# Side chains at a minibinder's interface with a muconolactone isomerase domain

The target, a muconolactone isomerase domain-containing protein from Sphingomonadales: MLYLVKLYADQQALGGGDKRIEIGAGDAAQARLWKAEGRLMGLWRRADCGGAVFVIDAESHEALASDLQALPLFPYLRNIKVTPLLAHPAFPECSKS

The starting design, an 83-residue minibinder: SELAKLLDYAYAIFGVDDNGKITGNVAKVSEKRMRKQAKKYSEKEMKKARKRLRKVAKKNKDKKAEKEMDKFVDKLLELAANQ

This is the structural model for those sequences.
């Protein structure tokens, strides 16, 4: 099932410096794994805040929760929004990973 | 190619960048996910990936990474054979 995920991180809690760089590199590594698994349909940095928007294939809401918890950024995430997506009947191929 | 996709999967797990450098920025993977991945690739592709990963580890002079990459490929072969 596809999920639209919108998230942002508490920028004050993240701070700056090497820890922030390492977290970003780890998040990117996790996203590359999802892409290699054929589960990541798209990923964008948000222009309105310090966060991301992505579309990911997960087996369940619980599996998605585990995917999010694998992100090094997870302890700093705030206001996580998840929208389950259905295939549009005119474009069913758009919902396949 | 399916080999390229398998290598991308391994590179994400072991933190291999576009220049072939082992950076230490690794992804977390579960056995449940590895089992699903093992269904996508042939034994021939897994053996080719092993050869490529050994070359990456040797270029980085990282024998520990080479051993872990070999264990990873052994695990994929095992999971594919059991499913």
């Amino acid at each position: 099932m596809l999920y639209l995920v919108k998230l942002y991180a508490d920028q004050q809690a993240l701070g700056g410096g090497d820890k922030r760089i390492e977290i970003g590199a780890g998040d990117a590594a996790q996203a590359r794994l999802w892409k290699a698994e054929g589960r990541l349909m798209g990923l964008w940095r948000r222009a309105d805040c310090g966060g991301a928007v992505f579309v990911i294939d997960a087996e369940s809401h619980e599996a998605l929760a585990s995917d999010l918890q694998a992100l090094p950024l997870f302890p700093y995430l705030r206001n996580i929004k998840v929208t389950p997506l259905l295939a549009h009947p005119a474009f069913p191929e758009c919902s396949k990973s | 190619s399916e080999l390229a996709k398998l290598l991308d999967y391994a590179y994400a797990i072991f933190g291999v960048d576009d220049n072939g450098k082992i950076t230490g920025n690794v992804a977390k993977v579960s056995e449940k996910r590895m089992r699903k991945q093992a269904k996508k690739y042939s034994e021939k592709e897994m053996k080719k990936a092993r050869k490529r990963l050994r070359k990456v580890a040797k270029k980085n002079k990282d024998k520990k990474a080479e051993k872990e990459m070999d264990k990873f490929v052994d695990k994929l072969l095992e999971l594919a054979a059991n499913q």

The site followed a helical stretch of the target from Ala25 to Glu37 and extended to loop residues Arg39 and Glu59 and helical residues Ala63, Asp67 and Ala70. The binder faced it with helix 1, helix 2 and the loop between them. All structures and outcomes here came from computation, not measurement. Each trial made substitutions in the binder and was compared with the parent sequence, the best design up to that point.

## The charged contacts of helices 1 and 2

Trial 1 changed alanine 12 to glutamate and arginine 33 to leucine, and was predicted to be severely damaging. In the parent, Ala12 lay against target Arg32 and Leu33, while binder Arg33 formed a salt bridge with target Asp67. The variant could not be placed reliably. Crowding a charge against a leucine or removing the salt bridge could each explain this.

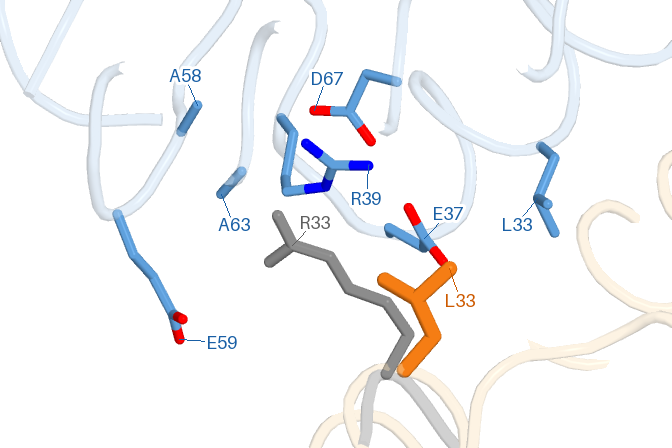
Arginine 33 to leucine, laid onto the parent's pose near target Arg39, Glu59 and Asp67, with the old side chain gray, the new one orange and target residues blue. Throughout, dashed lines are the polar contacts of just the one model drawn; the description keeps to bonds found in a majority of the models.

Trial 2 changed lysine 5 to arginine and aspartate 8 to glutamate, and the predicted effect was strongly positive. Position 5 made no lasting contact with either side chain. Asp8 had only grazed target Ala36, whereas Glu8 formed a salt bridge with target Arg32. The extra methylene plausibly supplied the reach, although neither substitution was tested alone. Both entered the parent sequence.

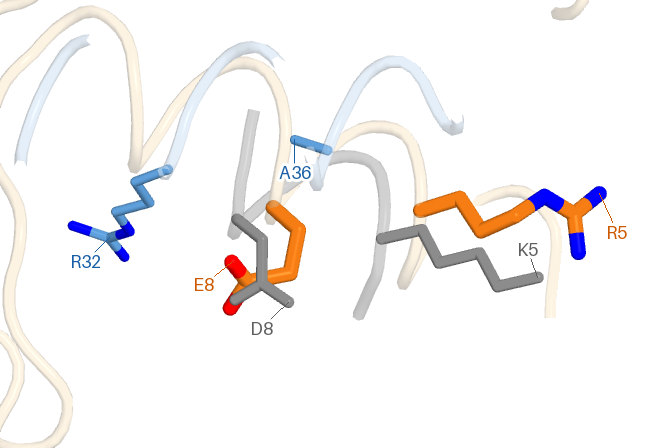
Aspartate 8 to glutamate and lysine 5 to arginine, with target Arg32 and Ala36.

In trial 3, arginine 33 to glutamate and lysine 36 to phenylalanine were expected to reduce affinity. Arg33 had paired with target Asp67 while sitting near the like-charged target Arg39. Glu33 paired with Arg39 instead, but approached target Glu37, trading one repulsion for another. Phe36 still touched target Glu59 but could not keep lysine's salt bridge to it, and binder Val29 lost contact with target Leu33.

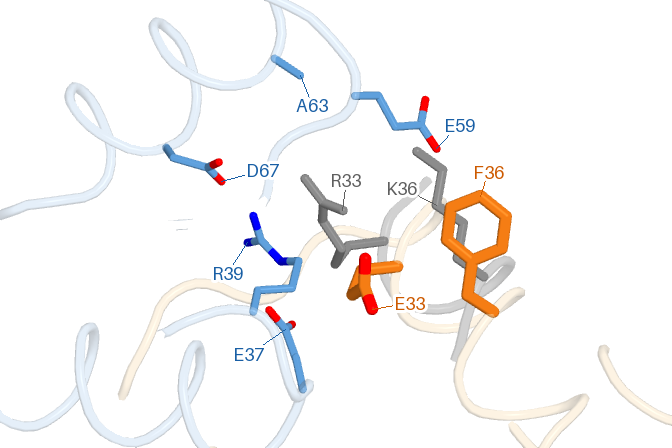
Arginine 33 to glutamate and lysine 36 to phenylalanine, with target Glu37, Arg39, Glu59 and Asp67.

## The loop and helix 3

Trial 4, aspartate 18 to glutamate with asparagine 25 to glycine, had a strongly negative predicted effect. Position 18 held no persistent contact before or after. Asn25 had brushed target Ala25 and Ala29, and Gly25 also brushed target Gly26 and Arg32. These faint contacts did not explain the result.

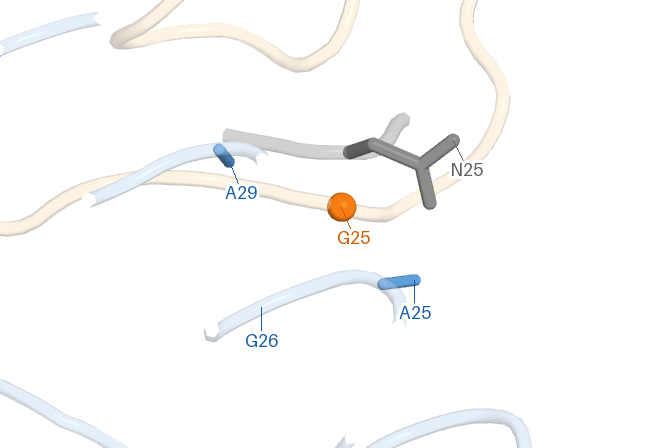
Asparagine 25 to glycine, with target Ala25, Gly26 and Ala29.

Trial 5 changed valine 26 to arginine and alanine 49 to leucine, and was predicted to be advantageous. Position 26 still only skimmed target Ala29, and position 49, in helix 3, remained out of contact. Elsewhere, binder Arg5 settled against target Ala36 and binder Arg33 gained a salt bridge with target Glu59, suggesting an indirect benefit. Both substitutions were carried forward.

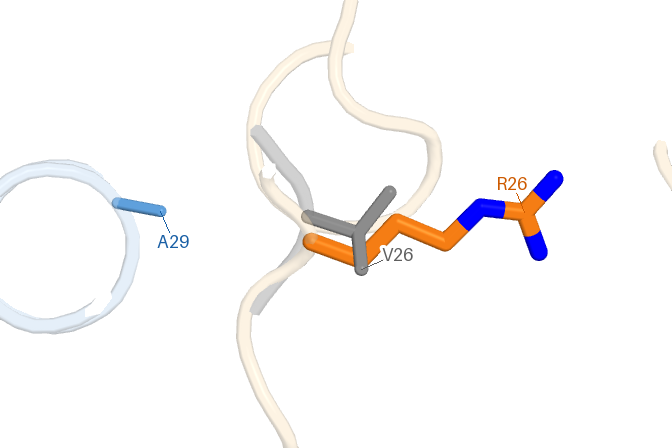
Valine 26 to arginine, with target Ala29.

## Helix 1 and the loop along the target helix

In trial 6, alanine 12 to lysine and aspartate 17 to lysine were expected to reduce affinity sharply. No dependable pose emerged. Lys12 put a long, positive side chain where alanine had fitted against target Arg32 and Leu33, and Lys17 reversed a negative charge at the fringe of that same arginine. Both crowding and repulsion were plausible.

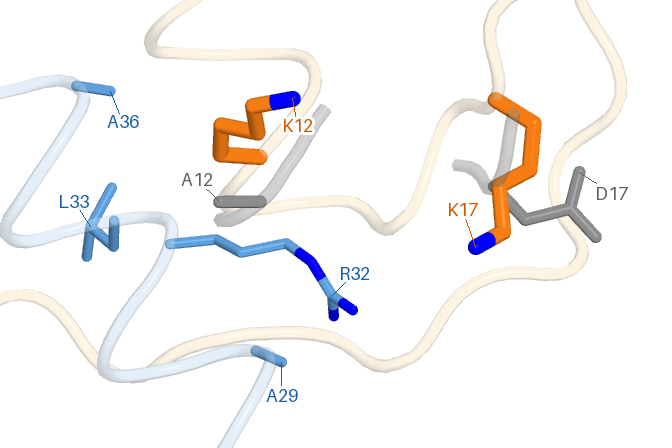
Alanine 12 to lysine and aspartate 17 to lysine, with target Ala29, Arg32, Leu33 and Ala36.

For trial 7, arginine 5 to methionine with arginine 26 to valine, the predicted effect was negative. Met5 did not maintain arginine's contact with target Ala36, while position 26 grazed target Ala29 as before. The lost contact may have mattered, but its effect could not be separated from the reversion at 26.

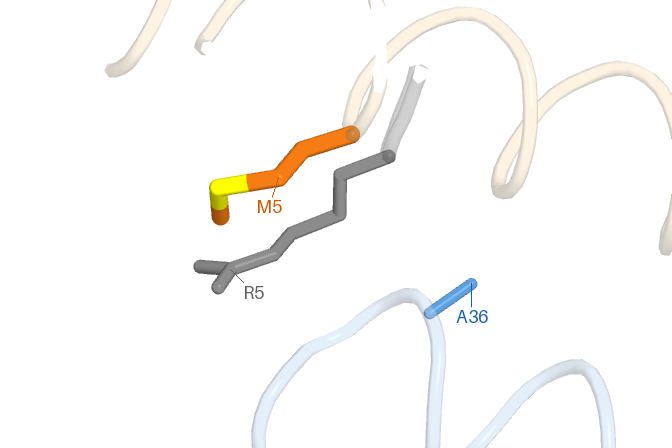
Arginine 5 to methionine, with target Ala36.

Trial 8 changed lysine 28 to proline and glutamine 37 to isoleucine, and was predicted to be highly damaging. Lys28 had made a backbone hydrogen bond to target Gln30 and rested against target Ala70; Gln37, in helix 2, had leaned on target Glu37. The variant's placement was uncertain. Proline restricts the backbone and lacks an amide hydrogen, while isoleucine offers a carboxylate no polar partner.

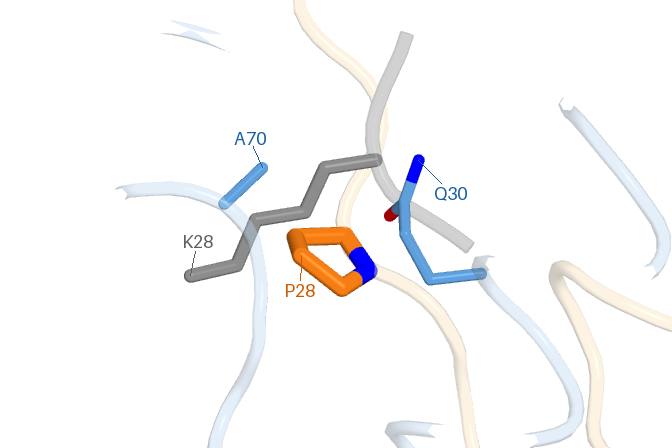
Lysine 28 to proline, with target Gln30 and Ala70.

Trial 9 paired leucine 3 to lysine with lysine 28 to proline, and a large reduction in affinity was expected. Position 3 made no lasting contact either way. Pro28 only brushed target Gln30 and Leu33, without the backbone hydrogen bond or the contact with target Ala70, and binder Arg33 lost its bridge to target Glu59. Together with trial 8, this suggested that proline disrupted the loop's fit.

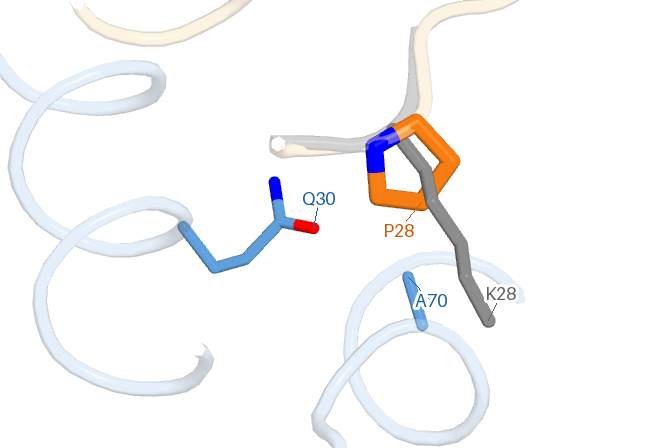
Lysine 28 to proline, shown beside target Gln30 and Ala70.

Trial 10 changed glutamate 8 to aspartate and alanine 27 to glutamine, with a strongly negative predicted effect. The shorter Asp8 lost the salt bridge to target Arg32, mirroring trial 2. Gln27 kept alanine's contacts with target Ala29, Gln30 and Leu33, but its bulk may have shifted the binder. Binder Val16 lost a backbone hydrogen bond to target Arg32, and binder Arg5 and Asn25 lost their contacts with target Ala36 and Ala25, respectively.

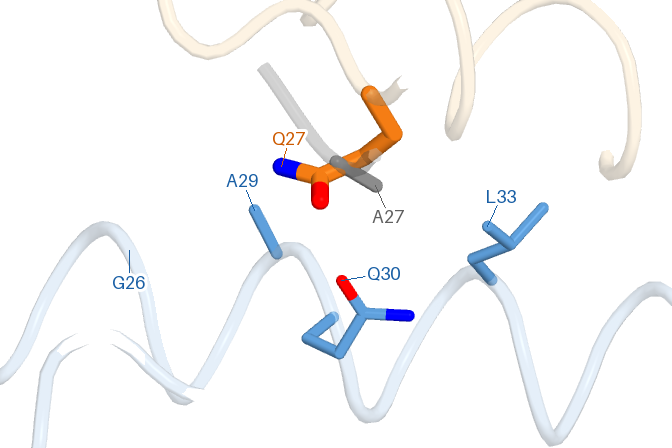
Alanine 27 to glutamine, with target Gly26, Ala29, Gln30 and Leu33.

## Around target Leu33 and Arg32

In trial 11, tyrosine 9 to histidine and arginine 26 to glutamine were predicted to be very damaging. Tyr9 had covered target Leu33, Ala36 and Glu37, whereas Arg26 had merely skimmed target Ala29. The variant had no trustworthy pose. Histidine's smaller, more polar ring may have covered this largely nonpolar patch poorly.

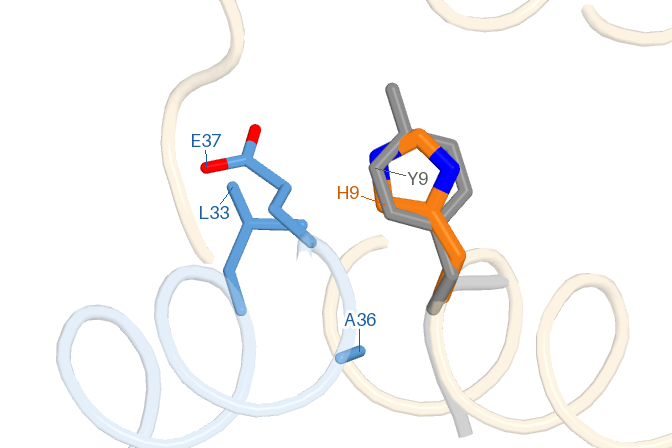
Tyrosine 9 to histidine, with target Leu33, Ala36 and Glu37.

Trial 12, valine 29 to leucine with arginine 33 to leucine, was expected to reduce affinity greatly. Binder Val29 had touched target Leu33, and binder Arg33 had bridged to target Glu59 and Asp67. As in trial 1, a variant with leucine at 33 could not be placed reliably. Losing the charge was a plausible shared cause, though the larger side chain at 29 may have contributed.

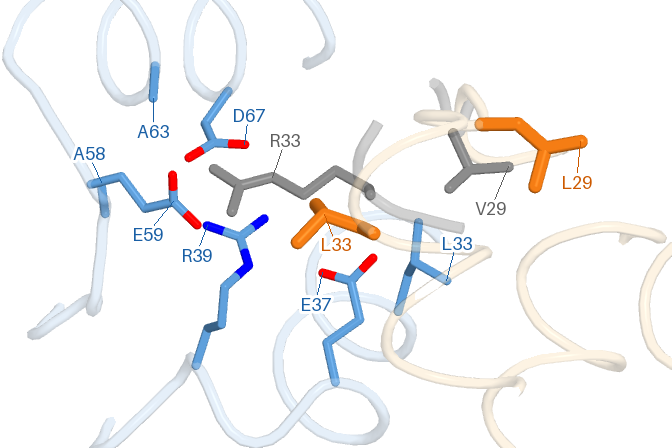
Arginine 33 to leucine and valine 29 to leucine, with target Leu33, Arg39, Glu59 and Asp67.

The predicted effect of trial 13, alanine 12 to tryptophan with lysine 40 to histidine, was strongly negative. Lys40, in helix 2, had hydrogen-bonded to the backbone of target Glu37, a reach that histidine might not match. No reliable pose was found. Acidic, basic and aromatic replacements for Ala12 had now all accompanied this result, suggesting little room beside target Arg32 and Leu33, although each came with another substitution.

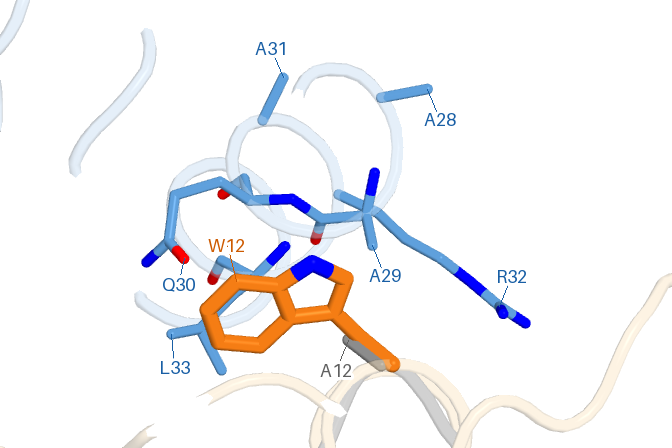
Alanine 12 to tryptophan, laid onto the parent's pose near target Ala29, Arg32 and Leu33.

Trial 14 changed tyrosine 11 to tryptophan and valine 16 to tryptophan, and was predicted to be severely damaging. Tyr11 had grazed target Arg32 and Val16 had made a backbone hydrogen bond to it, but neither tryptophan kept a stable contact. Binder Glu8 also lost its salt bridge to that arginine. A bridge gained between binder Lys32 and target Glu59 apparently did not compensate.

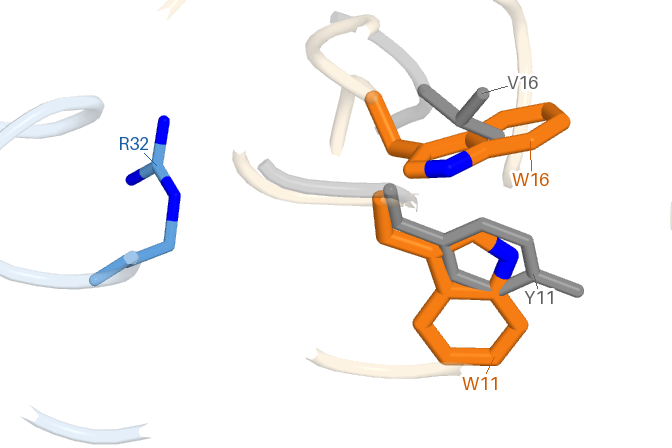
Tyrosine 11 to tryptophan and valine 16 to tryptophan, with target Arg32.

## Loop positions 25 to 27 and the helices

In trial 15, asparagine 25 to glycine and methionine 46 to leucine were expected to enhance affinity. Asn25 had rested against target Ala25, while Gly25 lightly touched target Ala25, Gly26 and Ala29. Position 46, in helix 3, stayed off the interface, so the contacts did not explain the gain. Glycine 25 had also appeared in trial 4, with a different partner and parent, which showed how little a pair reveals about one member. Both substitutions joined the parent sequence.

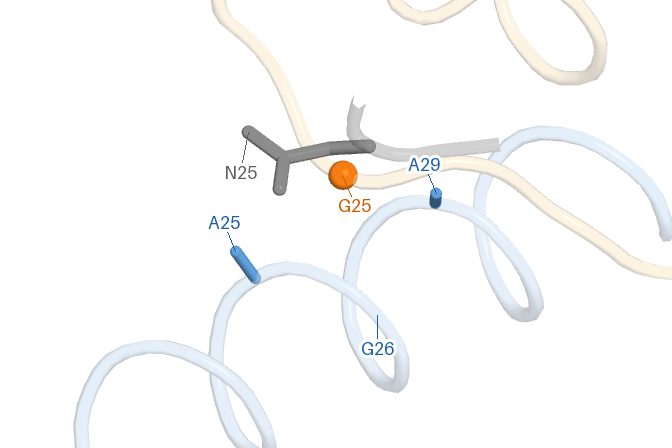
Asparagine 25 to glycine, shown beside target Ala25, Gly26 and Ala29.

Trial 16 changed arginine 26 to glutamine and arginine 33 to tyrosine, and the predicted effect was negative. Position 26 kept its faint contacts with target Gly26 and Ala29. Tyr33 lay against target Glu37 and Arg39 and hydrogen-bonded to the latter, and binder Tyr9 gained contact with target Ala36. The salt bridge to target Asp67 was lost, however, and may have been worth more than these gains.

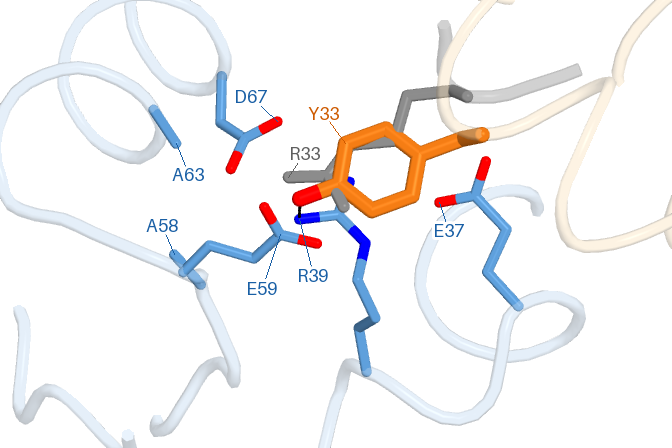
Arginine 33 to tyrosine, with target Glu37, Arg39, Glu59 and Asp67.

Trial 17, tyrosine 9 to arginine with arginine 26 to methionine, was expected to reduce affinity substantially. Met26 grazed the same residues as arginine had. Arg9 touched target Ala36 but gave up tyrosine's contacts with target Leu33 and Glu37. Binder Glu8 and Val16 lost their bonds to target Arg32, and Glu8 replaced binder Arg5 against target Ala36, suggesting that helix 1 had slipped.

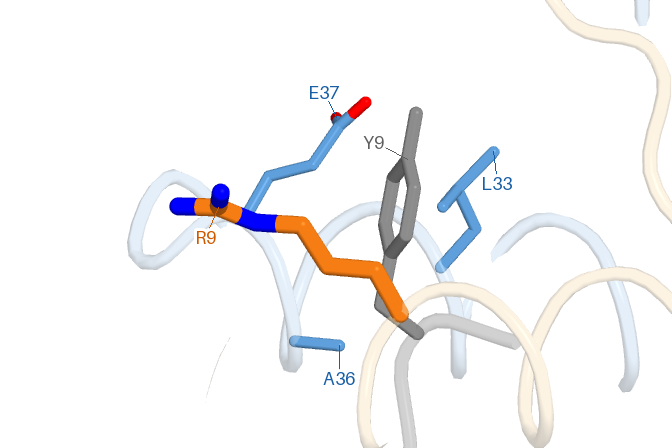
Tyrosine 9 to arginine, with target Leu33, Ala36 and Glu37.

Trial 18 changed arginine 5 to lysine and alanine 27 to threonine, and was predicted to be highly damaging. Arg5 had rested on target Ala36, and Ala27 had nestled among target Ala29, Gln30 and Leu33. The variant's pose was unreliable. Since earlier designs with Lys5 had a defined interface, crowding by the branched threonine seemed the likelier cause.

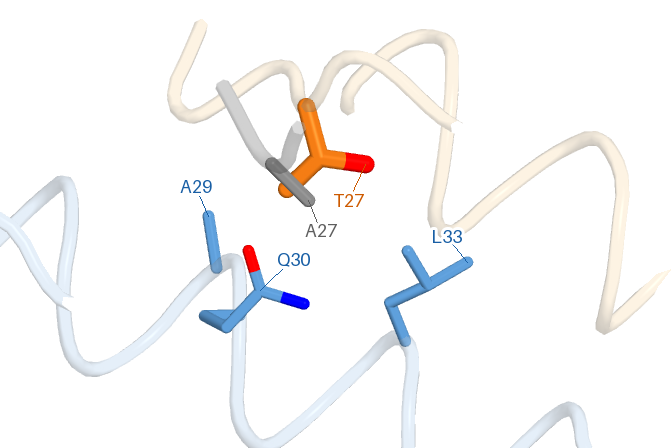
Alanine 27 to threonine, with target Ala29, Gln30 and Leu33.

## The whole interface

The best design overall came from trial 15: SELARLLEYAYAIFGVDDNGKITGGRAKVSEKRMRKQAKKYSEKELKKLRKRLRKVAKKNKDKKAEKEMDKFVDKLLELAANQ

It carried lysine 5 to arginine, aspartate 8 to glutamate, asparagine 25 to glycine, valine 26 to arginine, methionine 46 to leucine and alanine 49 to leucine. Its interface was modelled with confidence, and it was predicted to be a large improvement on the starting design.

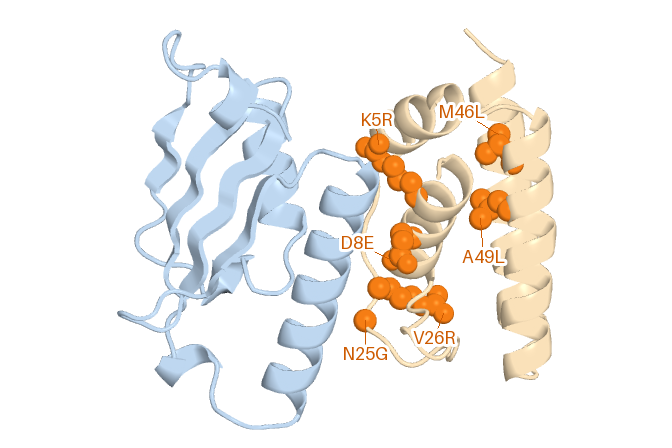
The final complex, with the target pale blue, the binder pale orange and side chains that differ from the start as orange spheres.

## What the target wants from a binder

The predictions favored a close nonpolar fit around target Leu33, supplied by binder Tyr9, Ala12, Ile13, Ala27 and Val29. This meant a large aromatic ring at 9 and small side chains at 12 and 27. Beside this patch, they favored glutamate at binder position 8, long enough to reach target Arg32, and a loop that preserved the backbone hydrogen bonds from Val16 to target Arg32 and from Lys28 to target Gln30.

On helix 2, the favored designs kept long, positive side chains: Arg33 for target Asp67, Lys36 for target Glu59 and Lys40 for the backbone of target Glu37. They also had arginine at binder positions 5 and 26, glycine at 25 and leucine at 46 and 49, though the individual contributions were unresolved.

Bearing in mind that every substitution was tested in a pair, the predictions argued against enlarging binder positions 12 or 27, shortening Glu8, replacing Tyr9 with histidine or arginine, placing tryptophans at 11 and 16, putting proline at 28, or removing the positive charge at 33.